User: The target is a sensory transduction regulator from Anaerovibrio: MMSKKAEIFQEYLTSHNLTMFTRQDMNDQLKTSVFRSAFSVEGQNIPFIIVVDESAFSVMQVQIASSVVNDTNKAKVYEAINNWNITLKPFKYVVDTDGSLILTCCMMNPDGKMDGDQANAMMNIILNYLTKEYKNILSAVK
The starting nanobody, numbered sequentially along its chain, is: QVQLVESGGGLVQPGRSLRLSCAASGYTINSWVIAWYRQAPGKQRELVASIILRDRTNYADSVKGRFTISRDNGKNTVYLQMNSLKPEDTAVYYCNVGINNYWGQGTQVTVSS

In silico complex, binder last:
């Protein structure tokens, strides 16, 4: 069962011919839907999700690199991402509990209406950013 | 190469318990989407239990209070603890993990007298 927010977003994707998403409906109390896609950057497939539910928030999470952070390099990586985060407005780097490097972005939907134009704009901002920076990011976490 | 292997299925009597495991190789299970699905003969595949965004757990109404989804990061494995099994729980159980939407091959659970 989709939330109203997820129905609106699905209608946005369909009407804008954005066919790159698959949707997984979780059938939980918040009626969560997970929209999955990927960016293509320098021959690399960079997966991301947009999590849409009945809360006031929707979350985009981009998996920059899976399981690259460990006890050996975490101090170096934490310092690097903090320095990058200071200059970033639309999203932040986070090291997830499994050692993956991700970008995360929270979008507000306080009236239960998903803003498809905003979500699409954020995807383009992140794609443009990764097109420029992906090689540098990977070098810094190695 | 990514591989998910489910295990722990089998034939059990109603009221008994089973624990299913899903071990990942070539991929580290992350906290974003972890799910167990099941498919009974002649039926559509249905979501049974999930962990979303690290700590949001959810269960289908038919299994609430009887099933528990969990994971062990050290073993790169996801579990489904199934208590008080009923004949209606008879199905092939599949694990589904990750942002990349990986699926296992399934393990059969049969609950009958």
């Amino acid at each position: 069962m989709m939330s109203k927010k997820a129905e609106i977003f699905q209608e946005y994707l369909t009407s804008h011919n954005l066919t790159m998403f698959t949707r997984q409906d979780m059938n939980d109390q918040l009626k969560t839907s997970v929209f999955r896609s990927a960016f293509s950057v320098e021959g690399q497939n960079i997966p991301f999700i947009i999590v849409v539910d009945e809360s006031a928030f929707s979350v985009m999470q981009v998996q920059i690199a899976s399981s690259v952070v460990n006890d050996t390099n975490k101090a170096k990586v934490y310092e690097a991402i903090n320095n990058w985060n200071i200059t970033l407005k639309p999203f932040k780097y986070v090291v997830d509990t499994d050692g993956s490097l991700i970008l995360t972005c929270c979008m507000m939907n306080p009236d239960g209406k998903m803003d498809g134009d905003q979500a699409n704009a954020m995807m383009n901002i992140i794609l443009n950013y990764l097109t420029k920076e992906y090689k540098n990011i990977l070098s810094a976490v190695k | 190469q990514v591989q998910l292997v489910e295990s722990g299925g089998g034939l059990v009597q109603p009221g008994r318990s089973l624990r299913l495991s899903c071990a990942a190789s070539g991929y580290t299970i992350n906290s974003w989407v972890i799910a167990w699905y099941r498919q009974a003969p002649g039926k559509q595949r249905e979501l049974v239990a999930s962990i979303i965004l690290r700590d949001r757990t959810n269960y289908a109404d038919s299994v609430k209070g009887r099933f528990t989804i969990s994971r062990d990061n050290g073993k790169n494995t996801v579990y489904l603890q199934m208590n008080s099994l009923k004949p209606e729980d008879t199905a092939v159980y599949y694990c589904n993990v990750g942002i990349n939407n990986y699926w296992g091959q399934g393990t059969q659970v049969t609950v009958s007298s």

Advisor: All structures and binding effects here are predictions, and none of these binders has been made or tested.

User: What does I99L+N101W do to the starting template?

Advisor: In CDR3, I99 lies against target P47, F48, I49 and Q63, and both its backbone and N101 hydrogen-bond to target R36. The model finds this design less likely to bind. Its placement is uncertain, so contacts cannot explain why.

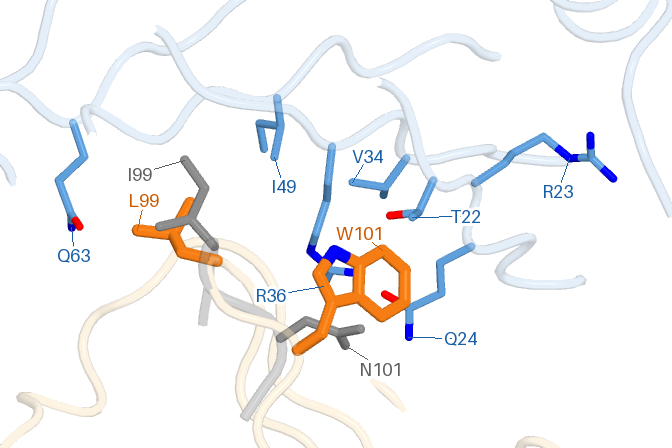
I99L+N101W overlaid on the template's pose near target R36, I49 and Q63, with old side chains gray, new ones orange and target residues blue. Each close-up shows one of several predicted models, with close polar atoms joined by dashes; a bond that most other predictions lack is treated as absent in the text.

User: And I99Y+N101D?

Advisor: These replace the same residues beside target R36. Binding is again less likely by the model. An aspartate could pair with arginine, but no dependable pose emerges to show it.

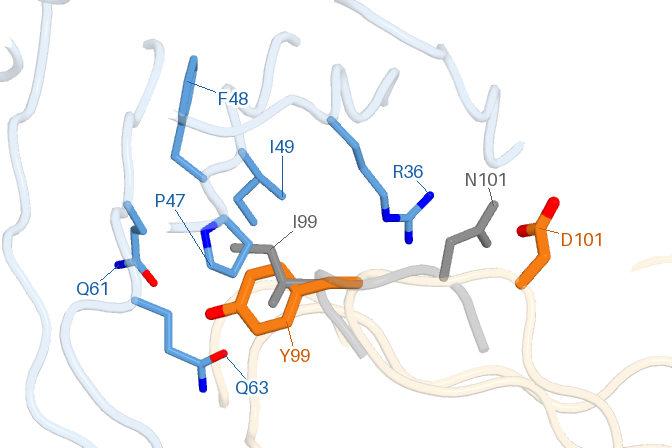
I99Y+N101D with target R36, P47, I49 and Q61.

User: How about L53F+I99V?

Advisor: L53 in CDR2 touches target V51, while I99 covers the patch around target I49. Predicted chances of binding fall. Both positions stay hydrophobic, so shape may matter, though the pose is too uncertain to tell.

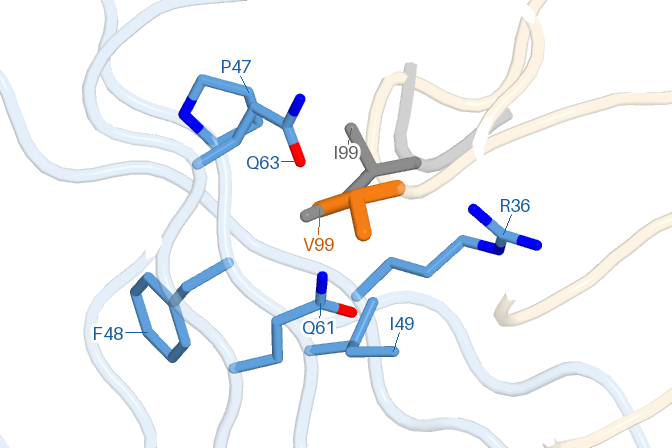
I99V with target P47, F48 and I49.

User: What about L53D+N101D?

Advisor: The old residues meet target V51 and R36, respectively. This design is less likely to bind, by the model, and has no clear pose. A charge beside valine may be costly.

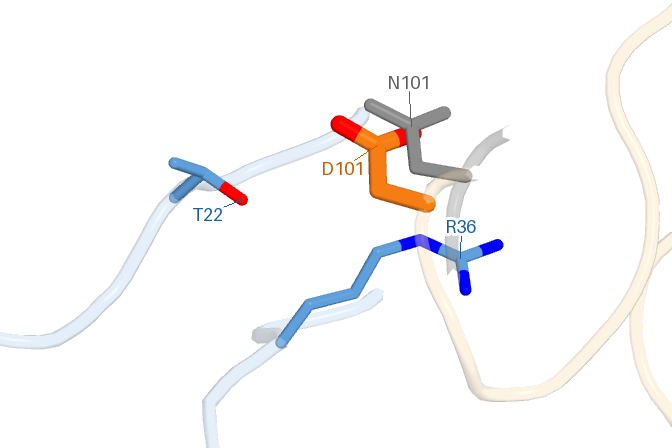
N101D with target T22 and R36.

User: What happens with S31T+V33K in CDR1?

Advisor: S31 grazes target D96 and T97, and V33 rests on target V34. The model makes binding far less likely. It cannot place the binder reliably, but lysine plausibly suits that hydrophobic spot poorly.

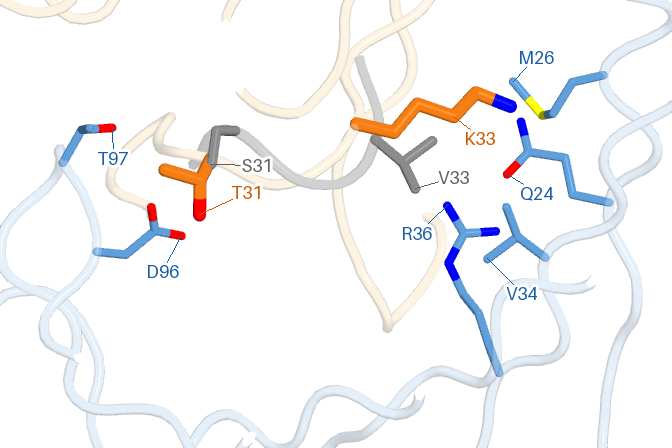
S31T+V33K overlaid on the template's pose near target M26, V34, D96 and T97.

User: And T28D+S50L?

Advisor: T28 in CDR1 hydrogen-bonds to target S67 and touches target D98; S50 in CDR2 brushes target M26. The predicted likelihood of binding drops sharply. Repulsion from target D98 is one possibility, with no trustworthy pose to check it against.

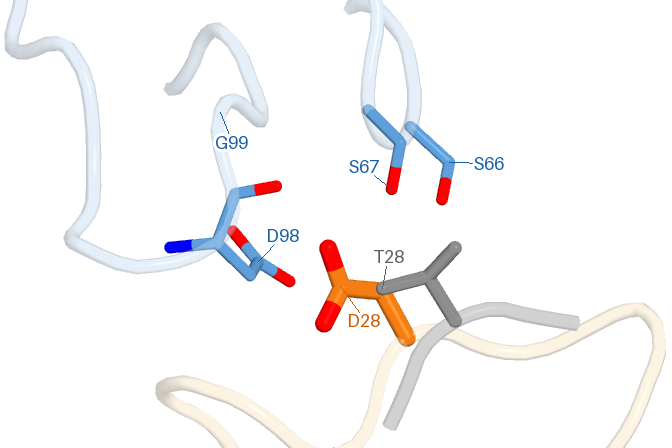
T28D overlaid on the template's pose near target S67 and D98.

User: How does W32S+N58K fare?

Advisor: W32 in CDR1 spans target I49, Q61, V62, Q63 and I102 and hydrogen-bonds to target D96. N58 in CDR2 bonds to the target backbone at M26 and N27. The design is less likely to bind, by the model. Its pose is unresolved, and either replacement could be responsible.

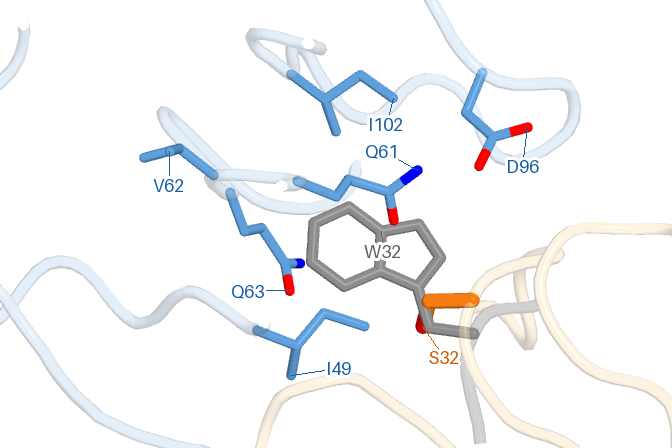
W32S with target I49, Q61, Q63 and D96.

User: What about V33F+I99Y?

Advisor: V33 sits on target V34, and I99 on the patch around target I49. By the model, this design is far more likely to bind, and it becomes the template. F33 reaches target M26, while Y99 keeps the old contacts and adds a hydrogen bond to target Q61. Binder W32 loses target Q61, D96 and I102 but gains V34. The rings may fill the interface better, though I99Y also appeared in a losing pair and cannot take sole credit.

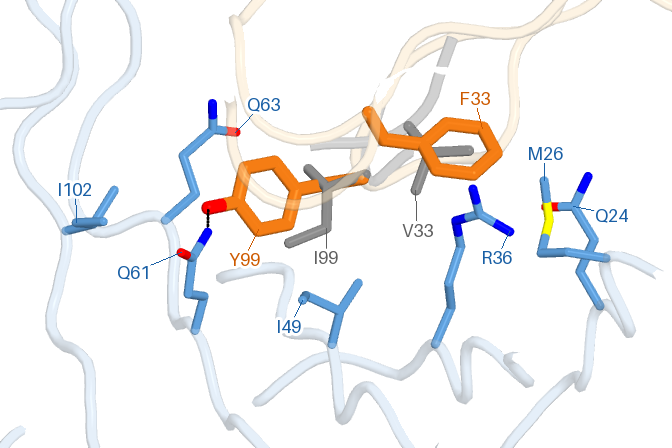
V33F+I99Y with target M26, R36, I49 and Q61.

User: And W32N+D55H?

Advisor: W32 now touches target V34 and I49; D55 in CDR2 has no consistent partner. Binding becomes more likely in the model, making this the template. N32 hydrogen-bonds to target Q61 in place of Y99, and H55 remains unpartnered. Binder I52 gains target V51, and binder R56 pairs with target D28. A smaller polar residue may fit better alongside the new rings.

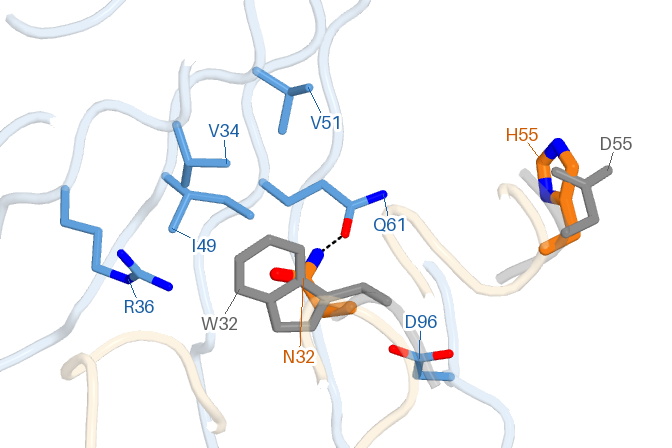
W32N+D55H with target V34, I49, Q61 and D96.

User: What does I29F+N101D do?

Advisor: I29 in CDR1 skims target D98, and N101 leans on target R36. The design is about as likely to bind, by the model, so the template stays. The pose shifts: F29's backbone bonds to target Q63, and D101 forms a salt bridge with target R36. Losses, including N32's bond to target Q61, may offset these gains.

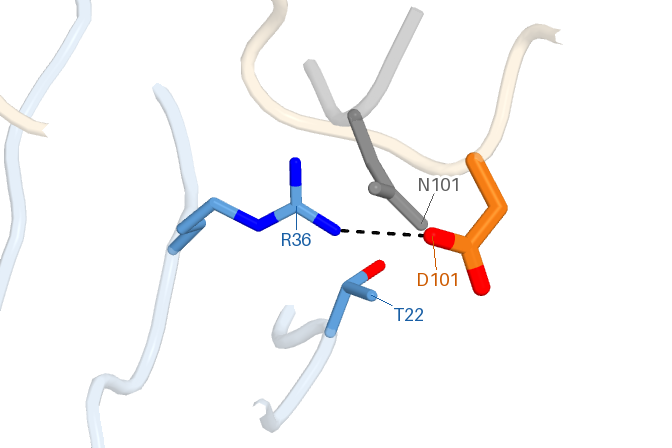
N101D with target T22 and R36, the old binder overlaid on the new pose.

User: And S31I+N101D?

Advisor: S31 only just reaches target T97, and N101 contacts target R36. The model rates binding less likely. In a shifted pose, I31 meets target Q63 and D101 pairs with target R36, but N32 loses target Q61 and L53 loses target V59. The salt bridge apparently does not compensate.

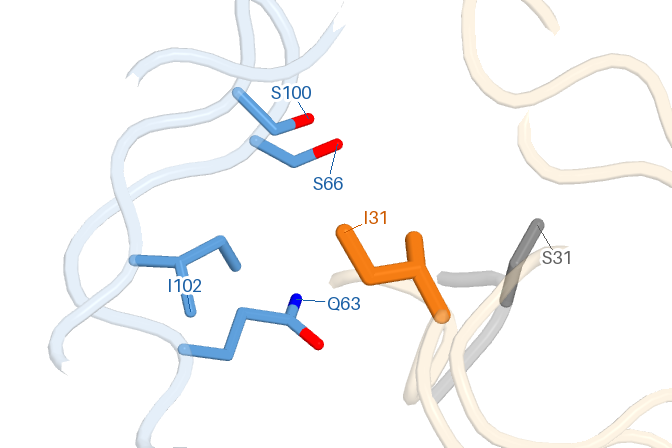
S31I with target Q63, S66 and I102, the old binder overlaid on the new pose.

User: What about reverting with N32W+Y99I?

Advisor: N32 hydrogen-bonds to target Q61, and Y99 covers target P47, F48, I49, Q61 and Q63. This design is far less likely to bind, by the model. W32 recovers its starting contacts, while I99 misses target F48 and Q61. F33 and H55 remain, suggesting that the template depends on N32, Y99 or both.

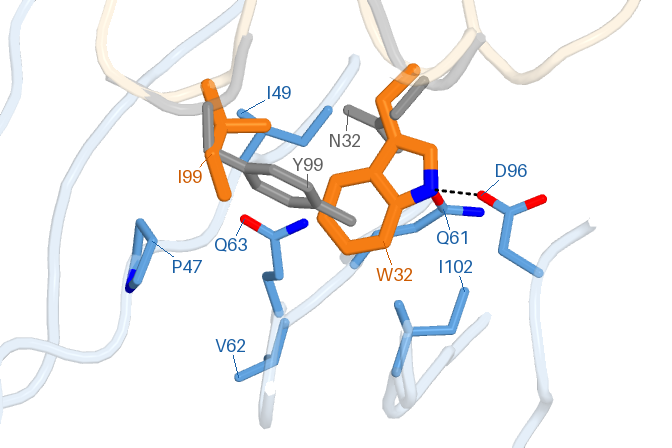
N32W+Y99I with target P47, I49, Q61 and D96.

User: How does L53Q+Y99P fare?

Advisor: L53 nestles against target V51, V59 and Q61; Y99 lies around target I49, its backbone bonded to target R36. Predicted chances of binding fall steeply. The pose moves, Q53 keeps only target V51, and P99 meets target S37, A38 and P47 without the R36 bond. Proline's constrained backbone and glutamine's polarity could both hurt.

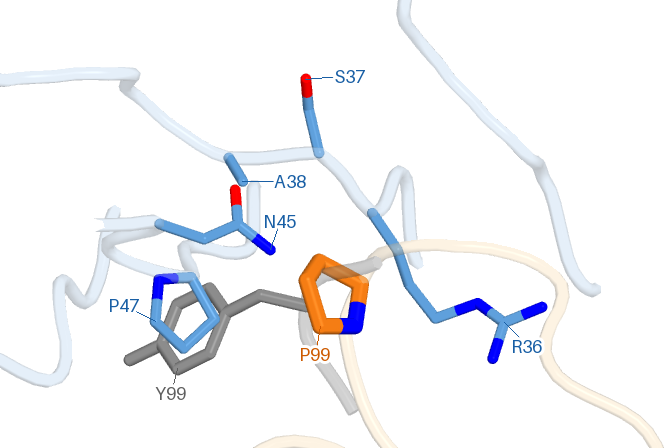
Y99P with target R36, S37, A38 and P47, the old binder overlaid on the new pose.

User: And N30H+L53V?

Advisor: N30 in CDR1 touches target D98, and L53 meets target V51, V59 and Q61. The model judges this less likely to bind. H30 hydrogen-bonds to target Q63, D98 and S100, but V53 retains only target Q61. Lost hydrophobic contact may outweigh the added bonds.

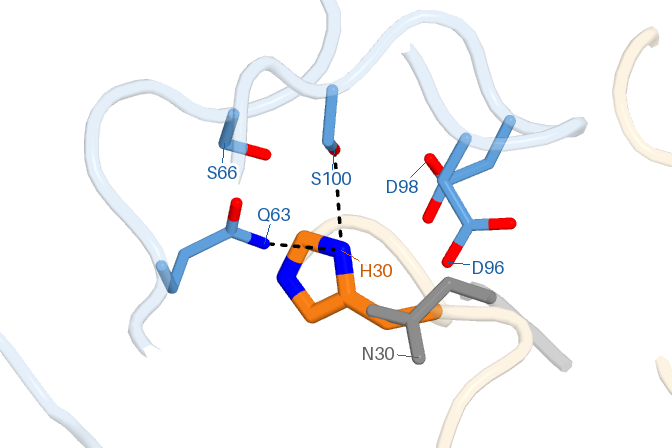
N30H with target Q63, D98 and S100.

User: What happens with R56N+N58L in CDR2?

Advisor: R56 forms salt bridges with target D28 and D53 and a hydrogen bond with target T32; N58 touches target D28. Binding is far less likely by the model. N56 finds no lasting partner, while L58 stays against target D28. This acidic patch probably favors a long, positive side chain.

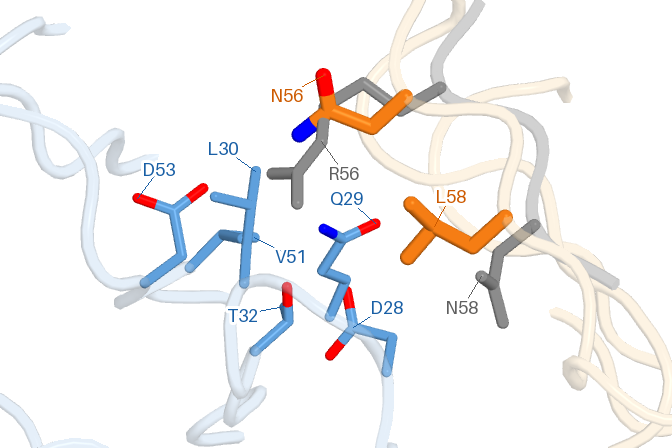
R56N+N58L with target D28, T32 and D53.

User: And Y27W+L53I?

Advisor: Y27 in CDR1 makes no regular contact, whereas L53 reaches target V51, V59 and Q61. The model considers the design much less likely to bind. W27 also lacks a partner, I53 loses target V59, and binder S31 gains a backbone bond to target D98. These modest differences do not explain so large a drop.

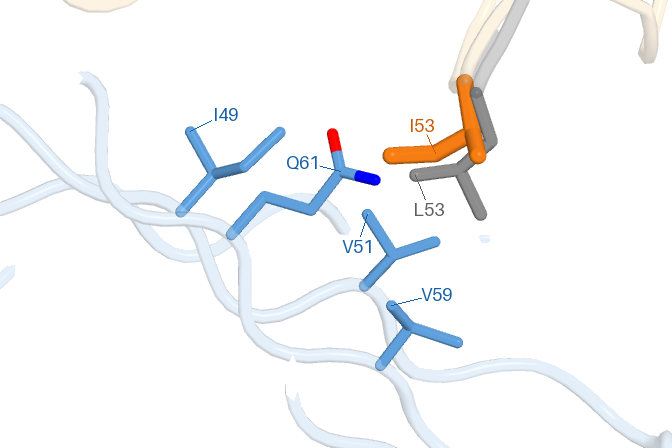
L53I with target I49, V51, V59 and Q61.

User: What about I29F+G98F?

Advisor: I29 grazes target D98, and G98 in CDR3 bonds to target R36 through its backbone. This design is more likely to bind, by the model, and becomes the template. The pose shifts: F98 keeps that bond, the backbones of F29 and S31 bond to target Q63, and T28 and N30 reach target P47. Binder R56 loses target D28, and L53 loses target V59. The new rings may act indirectly, by shaping the loops.

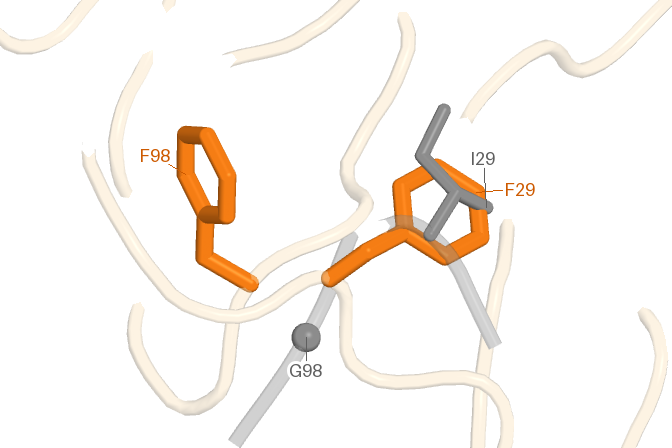
I29F+G98F, the old binder overlaid on the new pose, with no target residue near enough to draw.

User: Which design is best overall?

Advisor: The one carrying I29F+W32N+V33F+D55H+G98F+I99Y, which the model finds far more likely to bind than the start, with a confidently predicted interface: QVQLVESGGGLVQPGRSLRLSCAASGYTFNSNFIAWYRQAPGKQRELVASIILRHRTNYADSVKGRFTISRDNGKNTVYLQMNSLKPEDTAVYYCNVFYNNYWGQGTQVTVSS

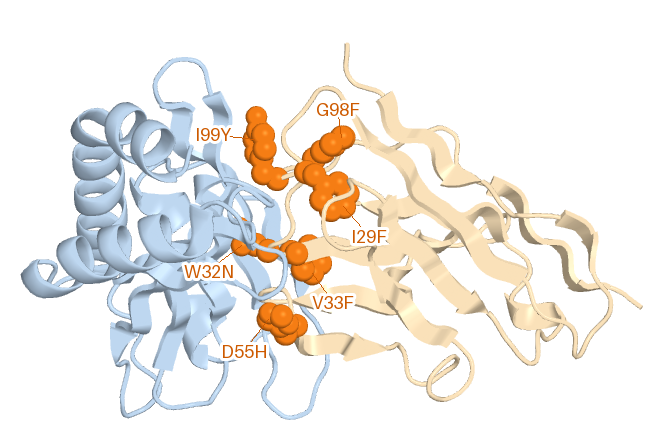
The final complex, target pale blue and binder pale orange, with changed side chains as orange spheres.

User: What does this target want from a binder?

Advisor: The predictions favor hydrophobic cover for its strands: binder F33 over target M26 and V34, and binder L53 over target I49 and V51. They favor tyrosine at binder position 99, which ends up beside target S37, A38 and N45, together with a small polar N32 that bonds to target Q61.

Backbone hydrogen bonds hold CDR1 to target Q63 and CDR3 to target R36, with phenylalanines favored as a pair at binder positions 29 and 98. Framework Y37 bonds to target Q24. Target D96 and D98 suit positive partners, supplied by binder R54 and, for D98, R71. Binder R56 also seems worth keeping, although its salt bridges are absent from the final pose.

The predictions discourage replacing binder L53, or introducing lysine at 33, aspartate at 28 or proline at 99. Aspartate at 101 never features in an improvement, even when it forms a salt bridge. Every change comes paired with another, so these preferences for single positions remain inferences.